Substitutions in a nanobody against an AMMECR1 domain-containing protein

The target, a bacterial AMMECR1 domain-containing protein (possibly one domain of it): MDIYIKLAKETIKNYLLTKKTLNVPKDLPEELLAKRAGVFICFKNKGELRGCIGTFLPVYANIAEEIINNTIAAATQDHRFIPVSAVELDQLKITIDILSESVRIEDEEINQLDPKIYGIVVKSEDGYKTGLLLPDLEGVDTVEEQVSIACQKAGIDHYVENFFVYKFTVTRHEEK

The starting nanobody, numbered sequentially rather than by an antibody scheme: EVQLVESGGGLVQAGGSLRLSCVASGITDSSGPLAWYRQPPGNERDWVATIFDDRTDYADSVKGRFTVSRDNAKNTLYLQMNSLEPEDTATYYCWDDQNLIWGQGTLVTVSS

The two are predicted to dock like this:
């Protein structure tokens, strides 16, 4: 079992049964204990989205803590869904995306992006409107769709407003 | 329009205390983590503290000395900083990860 997935599973099991946040295991690889990144945690139950919460910039001490905290958030604090219950645990499937740093890209590069590989951030020129779209989303097959959806989420009218585009990649860990 | 405005910075002697505020305006959905970062002179921004729902977490360098809190009625994030040391000197920024926005920063200078 993937160590990232194992950590998330231990976290949600511990939290639902005890209402306590799992302490970071001391025997984790250095990548999890020493490096920082934004992390998205998504749960599905029988193929249906059950919760998906993450951080774009790291807001915890390391990736392990990011996974632990965002797992609890995705399970219990995604307001689109009621909190996950302990009886659901065996049916949940977990996806973990570890985000790269984002890089601003120019207009000519935007048309070259593969939305299966790159996520994007769009930001209005004045900086007050921001939207994010992860890579490899179902139903998002072109960069034009990706930009349109990200702008819609940000409240940017991409036909009339100037905006900047940033790209990033994810390292995806999936439960089979 | 979503904006974050920090205040409460200033000059303080080592061992002293300051309380920083971050007022959010135009935020209609702030269900994600809110964080404090700091940028020491000549350095990159470092994470300081996070509050998400009823959970808080702190960088090791500030644990036990700093307390993050929020007042949802005022849309305000706080950082209570006690037992300040010269290495706490930095520009302090609030970060709203869900809205992907920074505040403008407030300077804290801790003199020996």
């Amino acid at each position: 079992m993937d160590i990232y997935i194992k950590l998330a599973k231990e976290t949600i099991k511990n939290y639902l049964l005890t209402k306590k946040t799992l302490n970071v295991p001391k025997d984790l690889p250095e990548e999890l204990l020493a490096k920082r990144a934004g992390v998205f945690i998504c749960f599905k139950n029988k193929g249906e989205l059950r919760g998906c919460i993450g951080t774009f910039l790291p807001v915890y001490a390391n990736i392990a803590e990011e996974i632990i905290n965002n797992t609890i958030a995705a399970a219990t604090q995604d307001h689109r869904f009621i909190p996950v219950s302990a009886v659901e645990l065996d049916q949940l499937k977990i996806t973990i995306d570890i985000l790269s740093e984002s890089v601003r890209i120019e207009d000519e590069e935007i048309n070259q992006l593969d939305p299966k590989i790159y996520g994007i951030v769009v930001k209005s020129e004045d900086g007050y409107k921001t939207g994010l779209l992860l890579p490899d989303l179902e139903g998002v097959d072109t960069v034009e769709e990706q930009v349109s959806i990200a702008c819609q989420k940000a409240g940017i009218d991409h036909y009339v407003e100037n905006f900047f585009v940033y790209k990033f990649t994810v390292t995806r860990h999936e439960e089979k | 329009e979503v904006q974050l405005v920090e205040s409460g910075g200033g000059l303080v002697q080592a061992g002293g205390s300051l309380r920083l505020s971050c007022v959010a305006s135009g935020i209609t959905d702030s269900s994600g983590p809110l964080a404090w970062y700091r940028q020491p002179p000549g350095n990159e921004r470092d994470w300081v503290a996070t509050i998400f729902d009823d959970r808080t977490d702190y960088a090791d360098s500030v644990k036990g000395r700093f307390t993050v809190s929020r007042d949802n009625a005022k849309n305000t994030l706080y950082l209570q900083m006690n037992s300040l040391e010269p290495e706490d000197t930095a520009t302090y920024y609030c970060w709203d990860d869900q809205n992907l926005i920074w505040g403008q920063g407030t300077l804290v200078t801790v003199s020996s």

All structures and binding effects here are computed predictions, and only experiments could confirm them.

Candidate 1. The starting design received T50→W and D57→M, both in CDR2. T50 had hydrogen-bonded to the backbone of target V59 and rested against V59 and Y60, while D57 lay against target Y60, close to the like-charged E65. With these substitutions, predicted affinity fell sharply, and the starting design remained the current lead. The variant could not be placed reliably on the target, so there were no new contacts to read. Tryptophan may have been too large for the threonine's spot, though methionine could also have contributed.

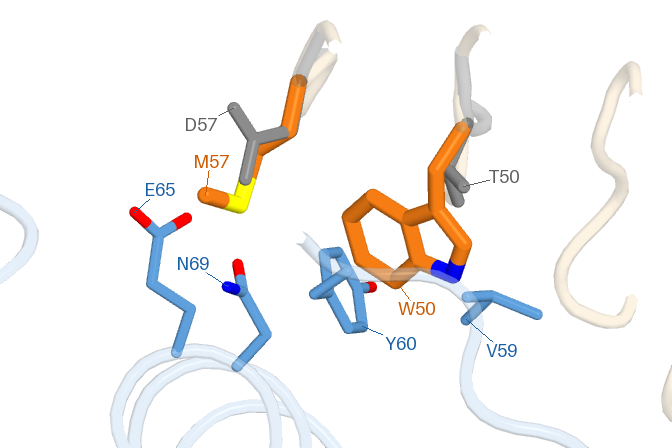
T50→W and D57→M laid onto the earlier pose near target V59, Y60, E65 and N69, with old side chains gray, new ones orange and target residues blue. The close-ups each come from a single predicted structure, whose polar contacts are dashed; the text goes by what most predictions agree on, which may be fewer bonds.

Candidate 2. Next came F52→L in CDR2 and L100→K in CDR3. F52 had leaned on target I53, A73 and Q77, and L100 on target F56, T130 and L132. In the modelling, the pair appeared to compromise binding severely and was dropped. Again no trustworthy complex emerged. A charged lysine would plausibly sit poorly beside the hydrophobic F56 and L132, but its effect could not be separated from the loss of the ring at 52.

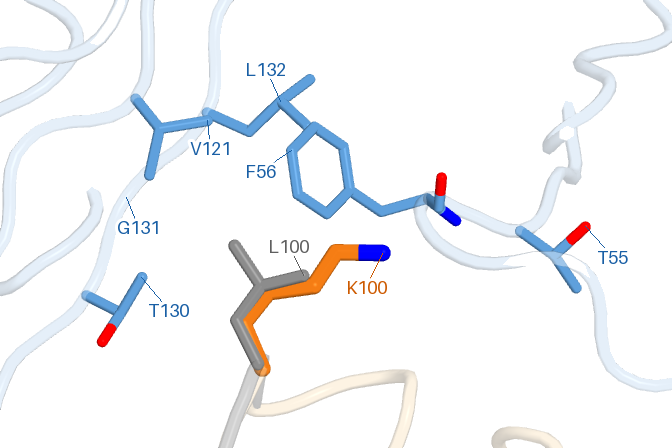
L100→K laid onto the earlier pose, with target F56, T130 and L132 among the residues drawn.

Candidate 3. This one combined S31→L in CDR1 with L100→V. S31 had only grazed target H79, and L100 occupied the patch formed by target F56, T130 and L132. The substitutions were expected to weaken the complex, so the current lead stood. L31 now lay against H79, while V100 kept the leucine's partners and made a backbone hydrogen bond to T130. Binder W95 gained contact with target F56, and binder E1 lost contact with target Y128. These contacts did not explain the decline well, although the shorter valine may have filled the patch less snugly.

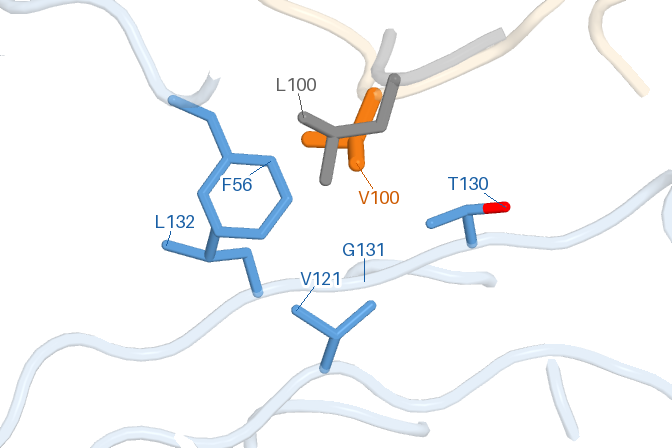
L100→V beside target F56, V121, T130, G131 and L132.

Candidate 4. Two aspartates were replaced, through D57→H in CDR2 and D97→N in CDR3. D57 had sat against target Y60 near E65, and D97 had touched target T55 and F56 while hydrogen-bonding to the backbone of F56 and L57. The binder's computed affinity rose greatly, and this became the current lead. H57 kept the Y60 contact without placing a negative charge beside E65. N97 stayed against T55 and bonded to the backbone of target G54 and F56, while binder D53 lost its hydrogen bond to target Q77. Relief of charge repulsion probably helped, as might an amide that can both donate and accept hydrogen bonds, but neither substitution was tested alone.

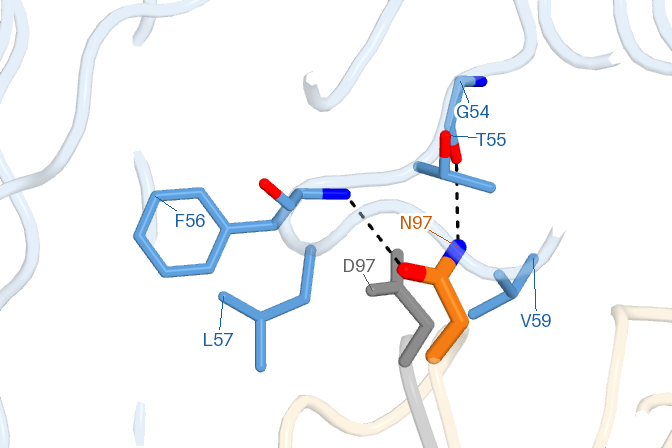
D97→N beside target G54, T55, F56, L57 and V59.

Candidate 5. CDR2 took F52→N and R55→G. In the current lead, F52 rested on target A73 and Q77, and R55 only brushed target T21, N69 and I72. With both in place, predicted affinity rose, and they were carried forward. N52 hydrogen-bonded to target Y60 and N69, whereas G55 made no lasting contact. Nearby, binder D53 settled against target Q77, and binder D54 touched and hydrogen-bonded to target Y15. A small polar residue may suit position 52 because it can make bonds unavailable to phenylalanine or leucine. Glycine may also have let the loop settle differently.

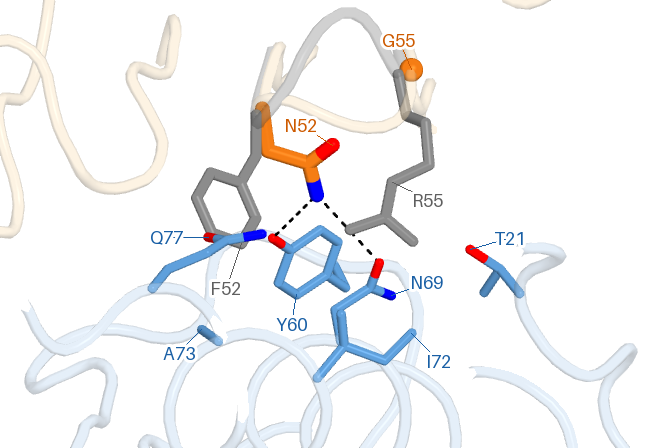
F52→N and R55→G among target T21, Y60, N69, I72, A73 and Q77.

Candidate 6. The substitutions here were N99→E and L100→G, both in CDR3. N99 had been in marginal contact with target T130. L100 had covered target F56, T130, G131 and L132, with a backbone hydrogen bond to T130. The computation suggested weaker binding, and neither was kept. E99 remained just as marginal, and G100 retained backbone bonding to T130 but offered no side chain to the patch. Lost hydrophobic contact was the likeliest cause, consistent with the earlier valine and lysine variants.

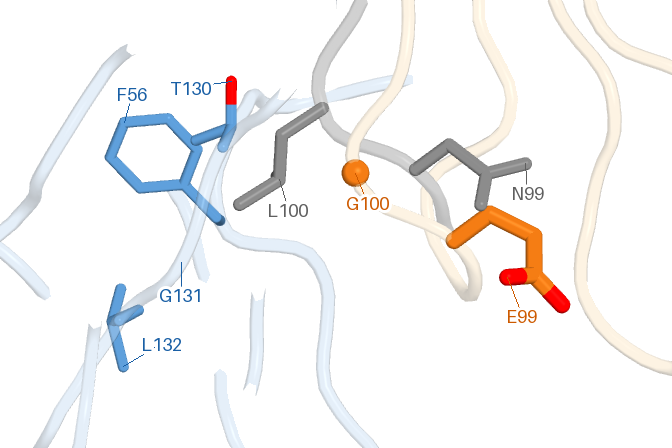
N99→E and L100→G beside target F56, T130, G131 and L132.

Candidate 7. This candidate carried S31→N and P33→I in CDR1, plus D53→Y in CDR2. S31 had lain against target H79, P33 against target V59, and D53 against target Q77. The trio was expected to strengthen the complex, and it became the current lead. Y53 spread across target I72, A73 and Q77 and hydrogen-bonded to the backbone of N69. N31 only skimmed Q77, and I33 lightly touched target T55, V59, Y60 and N70. Binder D54 traded its contacts with target Y15 and Q77 for a hydrogen bond to T21, and binder W95 reached target F56. Tyrosine seemed the likeliest contributor, since its ring could cover the helix surface while its hydroxyl found a polar partner, but it was not isolated.

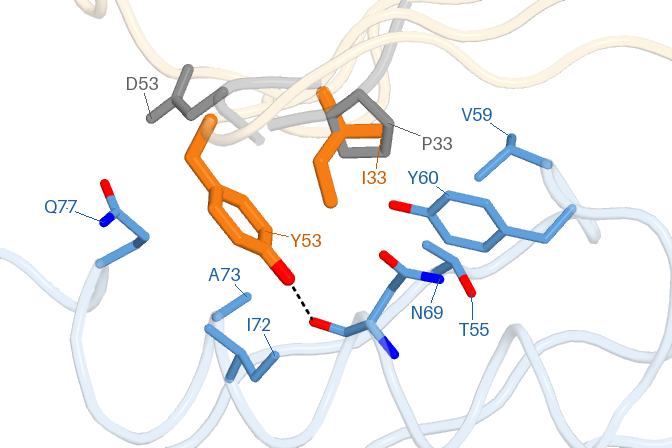
D53→Y and P33→I with target T55, V59, Y60, N69, I72, A73 and Q77.

Candidate 8. CDR2 was modified through T50→V and D54→E. T50 had hydrogen-bonded to the backbone of target V59 while touching V59 and Y60, and D54 had bonded to target T21. The binder's modelled affinity fell, and the current lead was retained. V50 preserved the nonpolar contacts but not the hydrogen bond. E54 bonded to both T21 and Y15, binder L100 gained contact with target L132, and binder N52 lost its bond to target N69. Valine has nearly the shape of threonine, so the result suggested that the hydroxyl mattered, although the longer glutamate may also have disturbed the loop.

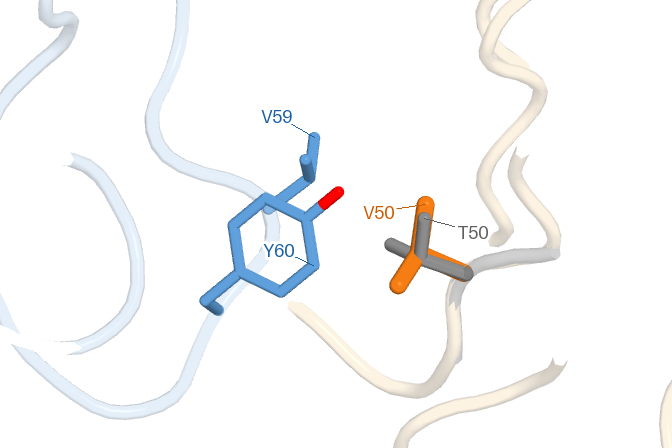
T50→V beside target V59 and Y60.

Candidate 9. D29→L and N31→L in CDR1 were joined by Y53→S. D29 had hydrogen-bonded to target H79, N31 had skimmed target Q77, and Y53 had covered target I72, A73 and Q77 while bonding to the N69 backbone. With these substitutions, predicted affinity dropped, and they were set aside. Neither leucine found a stable partner. S53 bonded to Q77 but gave up the tyrosine's coverage. Binder D54 lost its bond to target T21, though I33 sat more firmly on target V59. The lost ring and lost polar contacts probably outweighed those gains.

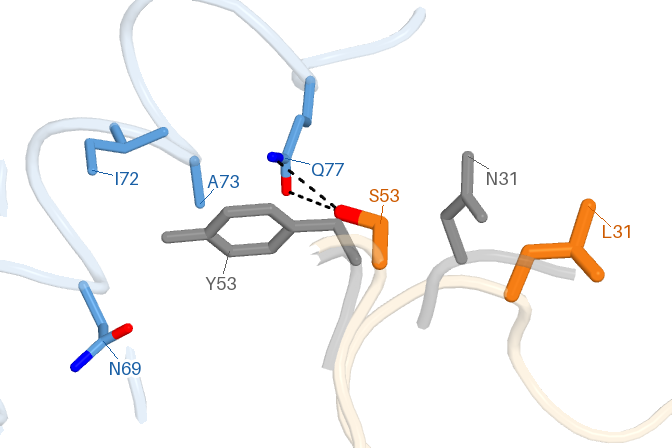
Y53→S and N31→L with target N69, I72, A73 and Q77.

Candidate 10. CDR1 received N31→Y and I33→Y. Both old residues had made only light contact, N31 with target Q77 and I33 with target T55, V59, Y60 and N70. In the prediction, the pair appeared to compromise binding heavily and was not kept. Yet Y31 pressed against target I53 and Q77, and Y33 engaged the isoleucine's neighbours plus A73, hydrogen-bonding to N70. Binder L100 gained target L132, while binder D29 lost its bond to H79 and T50 lost contact with Y60. The large rings may have shifted the binder out of a better fit, so that more contact did not mean a better interface.

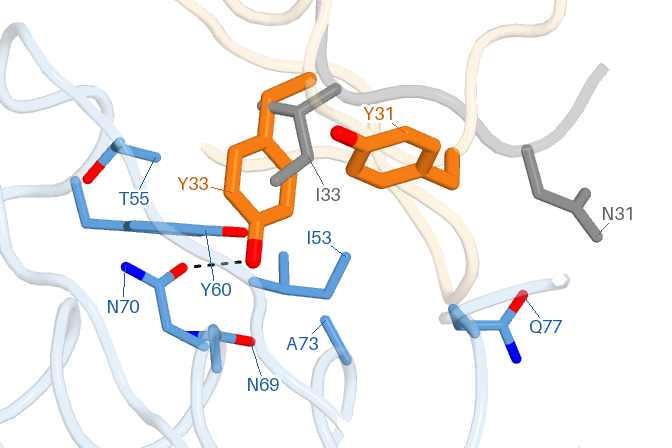
I33→Y and N31→Y with target I53, T55, Y60, N69, N70, A73 and Q77.

Candidate 11. This one paired I33→L with N97→Y. I33 had sat loosely near target T55, V59, Y60 and N70, while N97 had touched target T55 and bonded to the backbone of G54 and F56. The substitutions were expected to weaken the complex greatly, leaving the current lead in place. L33 made no persistent contact, and Y97 lay against target G54, T55 and V59 without the backbone hydrogen bonds. Binder Q3 also lost target Y128, and D29 its bond to H79. That exposed stretch of target backbone probably needed a compact polar partner, though the leucine may have shared the cost.

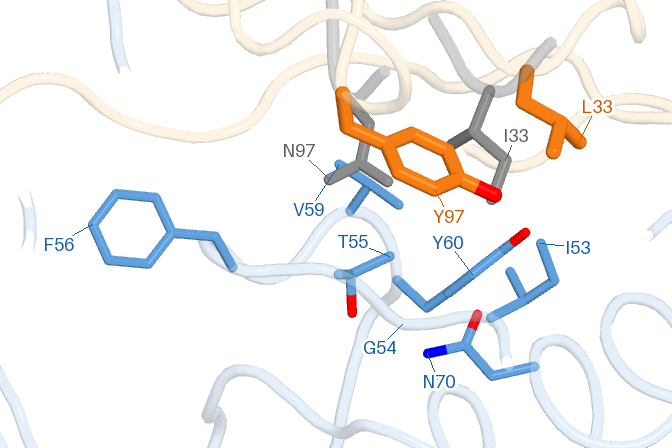
N97→Y and I33→L with target I53, G54, T55, F56, V59, Y60 and N70.

Candidate 12. The binder was modified through T50→P and Y53→L. T50 had held the target's V59 backbone and touched V59 and Y60, and Y53 had spanned target N69, I72, A73 and Q77. Computed affinity fell steeply, and the candidate was discarded. No dependable binding arrangement was found. Both replacements removed a hydroxyl, and proline may additionally have distorted the strand leading into the CDR2 loop.

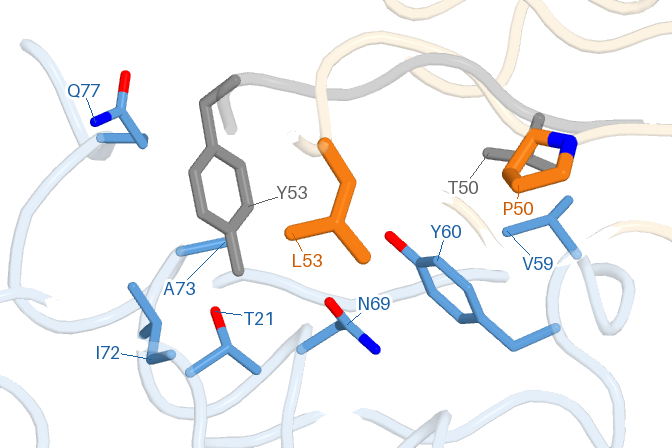
Y53→L and T50→P laid onto the earlier pose near target T21, V59, Y60, N69, I72, A73 and Q77.

Candidate 13. Here T50→P was combined with Y53→D, again replacing the residues that faced target V59 and Y60 and the helix from N69 to Q77. With this pair, predicted affinity fell far below that of the current lead, which stayed. The position of the binder was again too uncertain to interpret. Proline was the shared feature of this candidate and the previous one, but both also lacked the tyrosine.

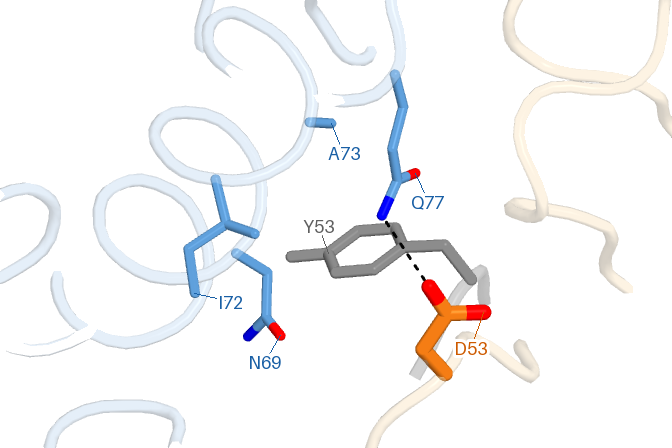
Y53→D with target N69, I72, A73 and Q77.

Candidate 14. I33→V was made together with Y53→D. I33 had lightly touched target T55, V59, Y60 and N70, and Y53 had covered target I72, A73 and Q77 and bonded to N69. The modelling indicated poorer binding, so neither was adopted. V33 grazed only V59 and Y60, and D53 touched only Q77. Binder D54 switched from target T21 to Y15 and Q77, Q3 gained a hydrogen bond to target Y128, and D29 lost its bond to H79. Reduced coverage of the helix was a plausible cause. Since D53 allowed a well-defined complex here, proline probably accounted for the more severe result in candidate 13.

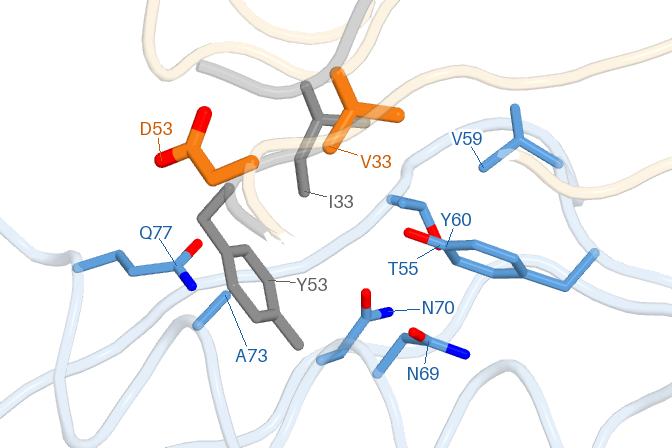
Y53→D and I33→V with target T55, V59, Y60, N69, N70, A73 and Q77.

Candidate 15. T28→I and N31→S in CDR1 came with Y53→G. T28 had no regular partner, N31 had skimmed target Q77, and Y53 had lain along the target helix from N69 to Q77. The set was expected to weaken the complex and was not carried forward. S31 hydrogen-bonded to target H79, but neither I28 nor G53 held on to the target. Binder N52 and D54 lost their bonds to target N69 and T21, despite firmer contact of I33 with V59 and L100 with L132. The tyrosine may therefore have helped position its neighbours as well as making its own contacts.

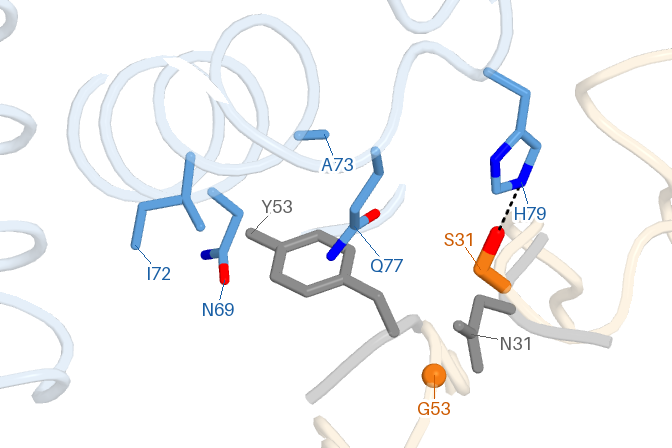
Y53→G and N31→S with target N69, I72, A73, Q77 and H79.

Candidate 16. The binder was changed through N31→S, T50→I and H57→L. N31 had been at the edge of target Q77, T50 had bonded to the V59 backbone and touched V59 and Y60, and H57 had rested on Y60. Modelled affinity fell sharply, and the current lead stayed. No credible complex was available to inspect. Isoleucine, like every other replacement for T50, lacked the hydroxyl, and it was also bulkier than threonine. Leucine at 57 may have added to the loss.

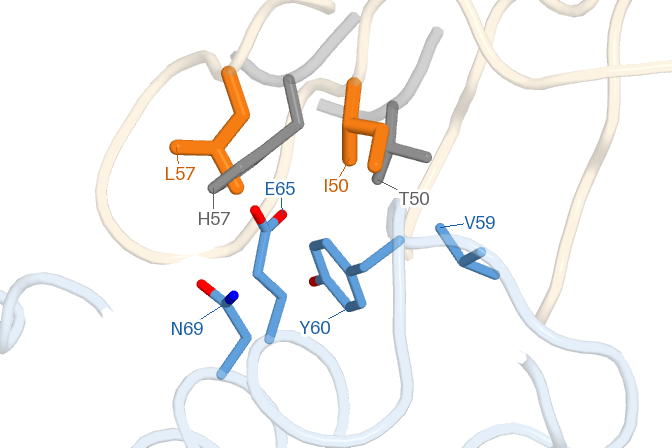
T50→I and H57→L with target V59, Y60, E65 and N69.

The best design overall was candidate 7, which carried S31→N, P33→I, F52→N, D53→Y, R55→G, D57→H and D97→N. It was predicted to bind far better than the starting design, with a confidently modelled interface.

Its sequence: EVQLVESGGGLVQAGGSLRLSCVASGITDSNGILAWYRQPPGNERDWVATINYDGTHYADSVKGRFTVSRDNAKNTLYLQMNSLEPEDTATYYCWDNQNLIWGQGTLVTVSS

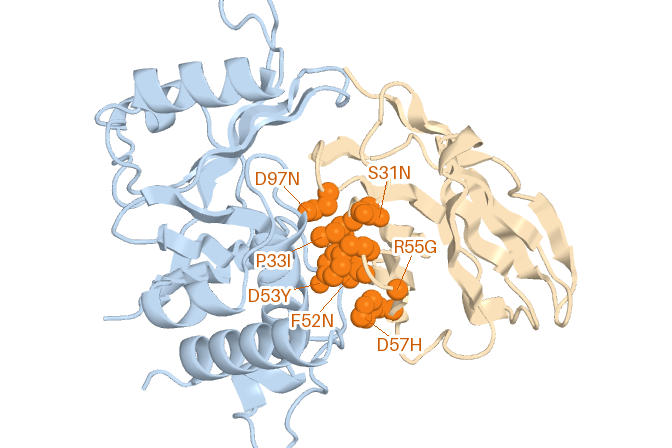
The whole final complex, with the target pale blue, the binder pale orange and side chains that differ from the start as orange spheres.

The predictions favored a binder that hydrogen-bonded to the exposed backbone of the target's G54 to V59 stretch while enclosing its hydrophobic side chains. Binder T50 and N97 supplied compact polar partners, and framework Y37 and W47 added backbone bonds. W47 and A35 lay against target V59, W95 and W102 against L57, and W95 and L100 against F56. Leucine was the preferred residue among those tried at 100.

Toward the target's helix, the predictions favored tyrosine at binder 53 to cover I72, A73 and Q77, asparagine at 52 to bond to Y60 and N69, and histidine at 57 against Y60, avoiding an acid beside E65. At the rim, binder D29 and D54 bonded to target H79 and T21.

The changes to avoid, on these predictions, were replacing T50 with a residue lacking its hydroxyl, giving up Y53, shrinking or charging L100, and putting large rings at 31, 33 or 97. Because every candidate combined substitutions, these single-position preferences remained inferences.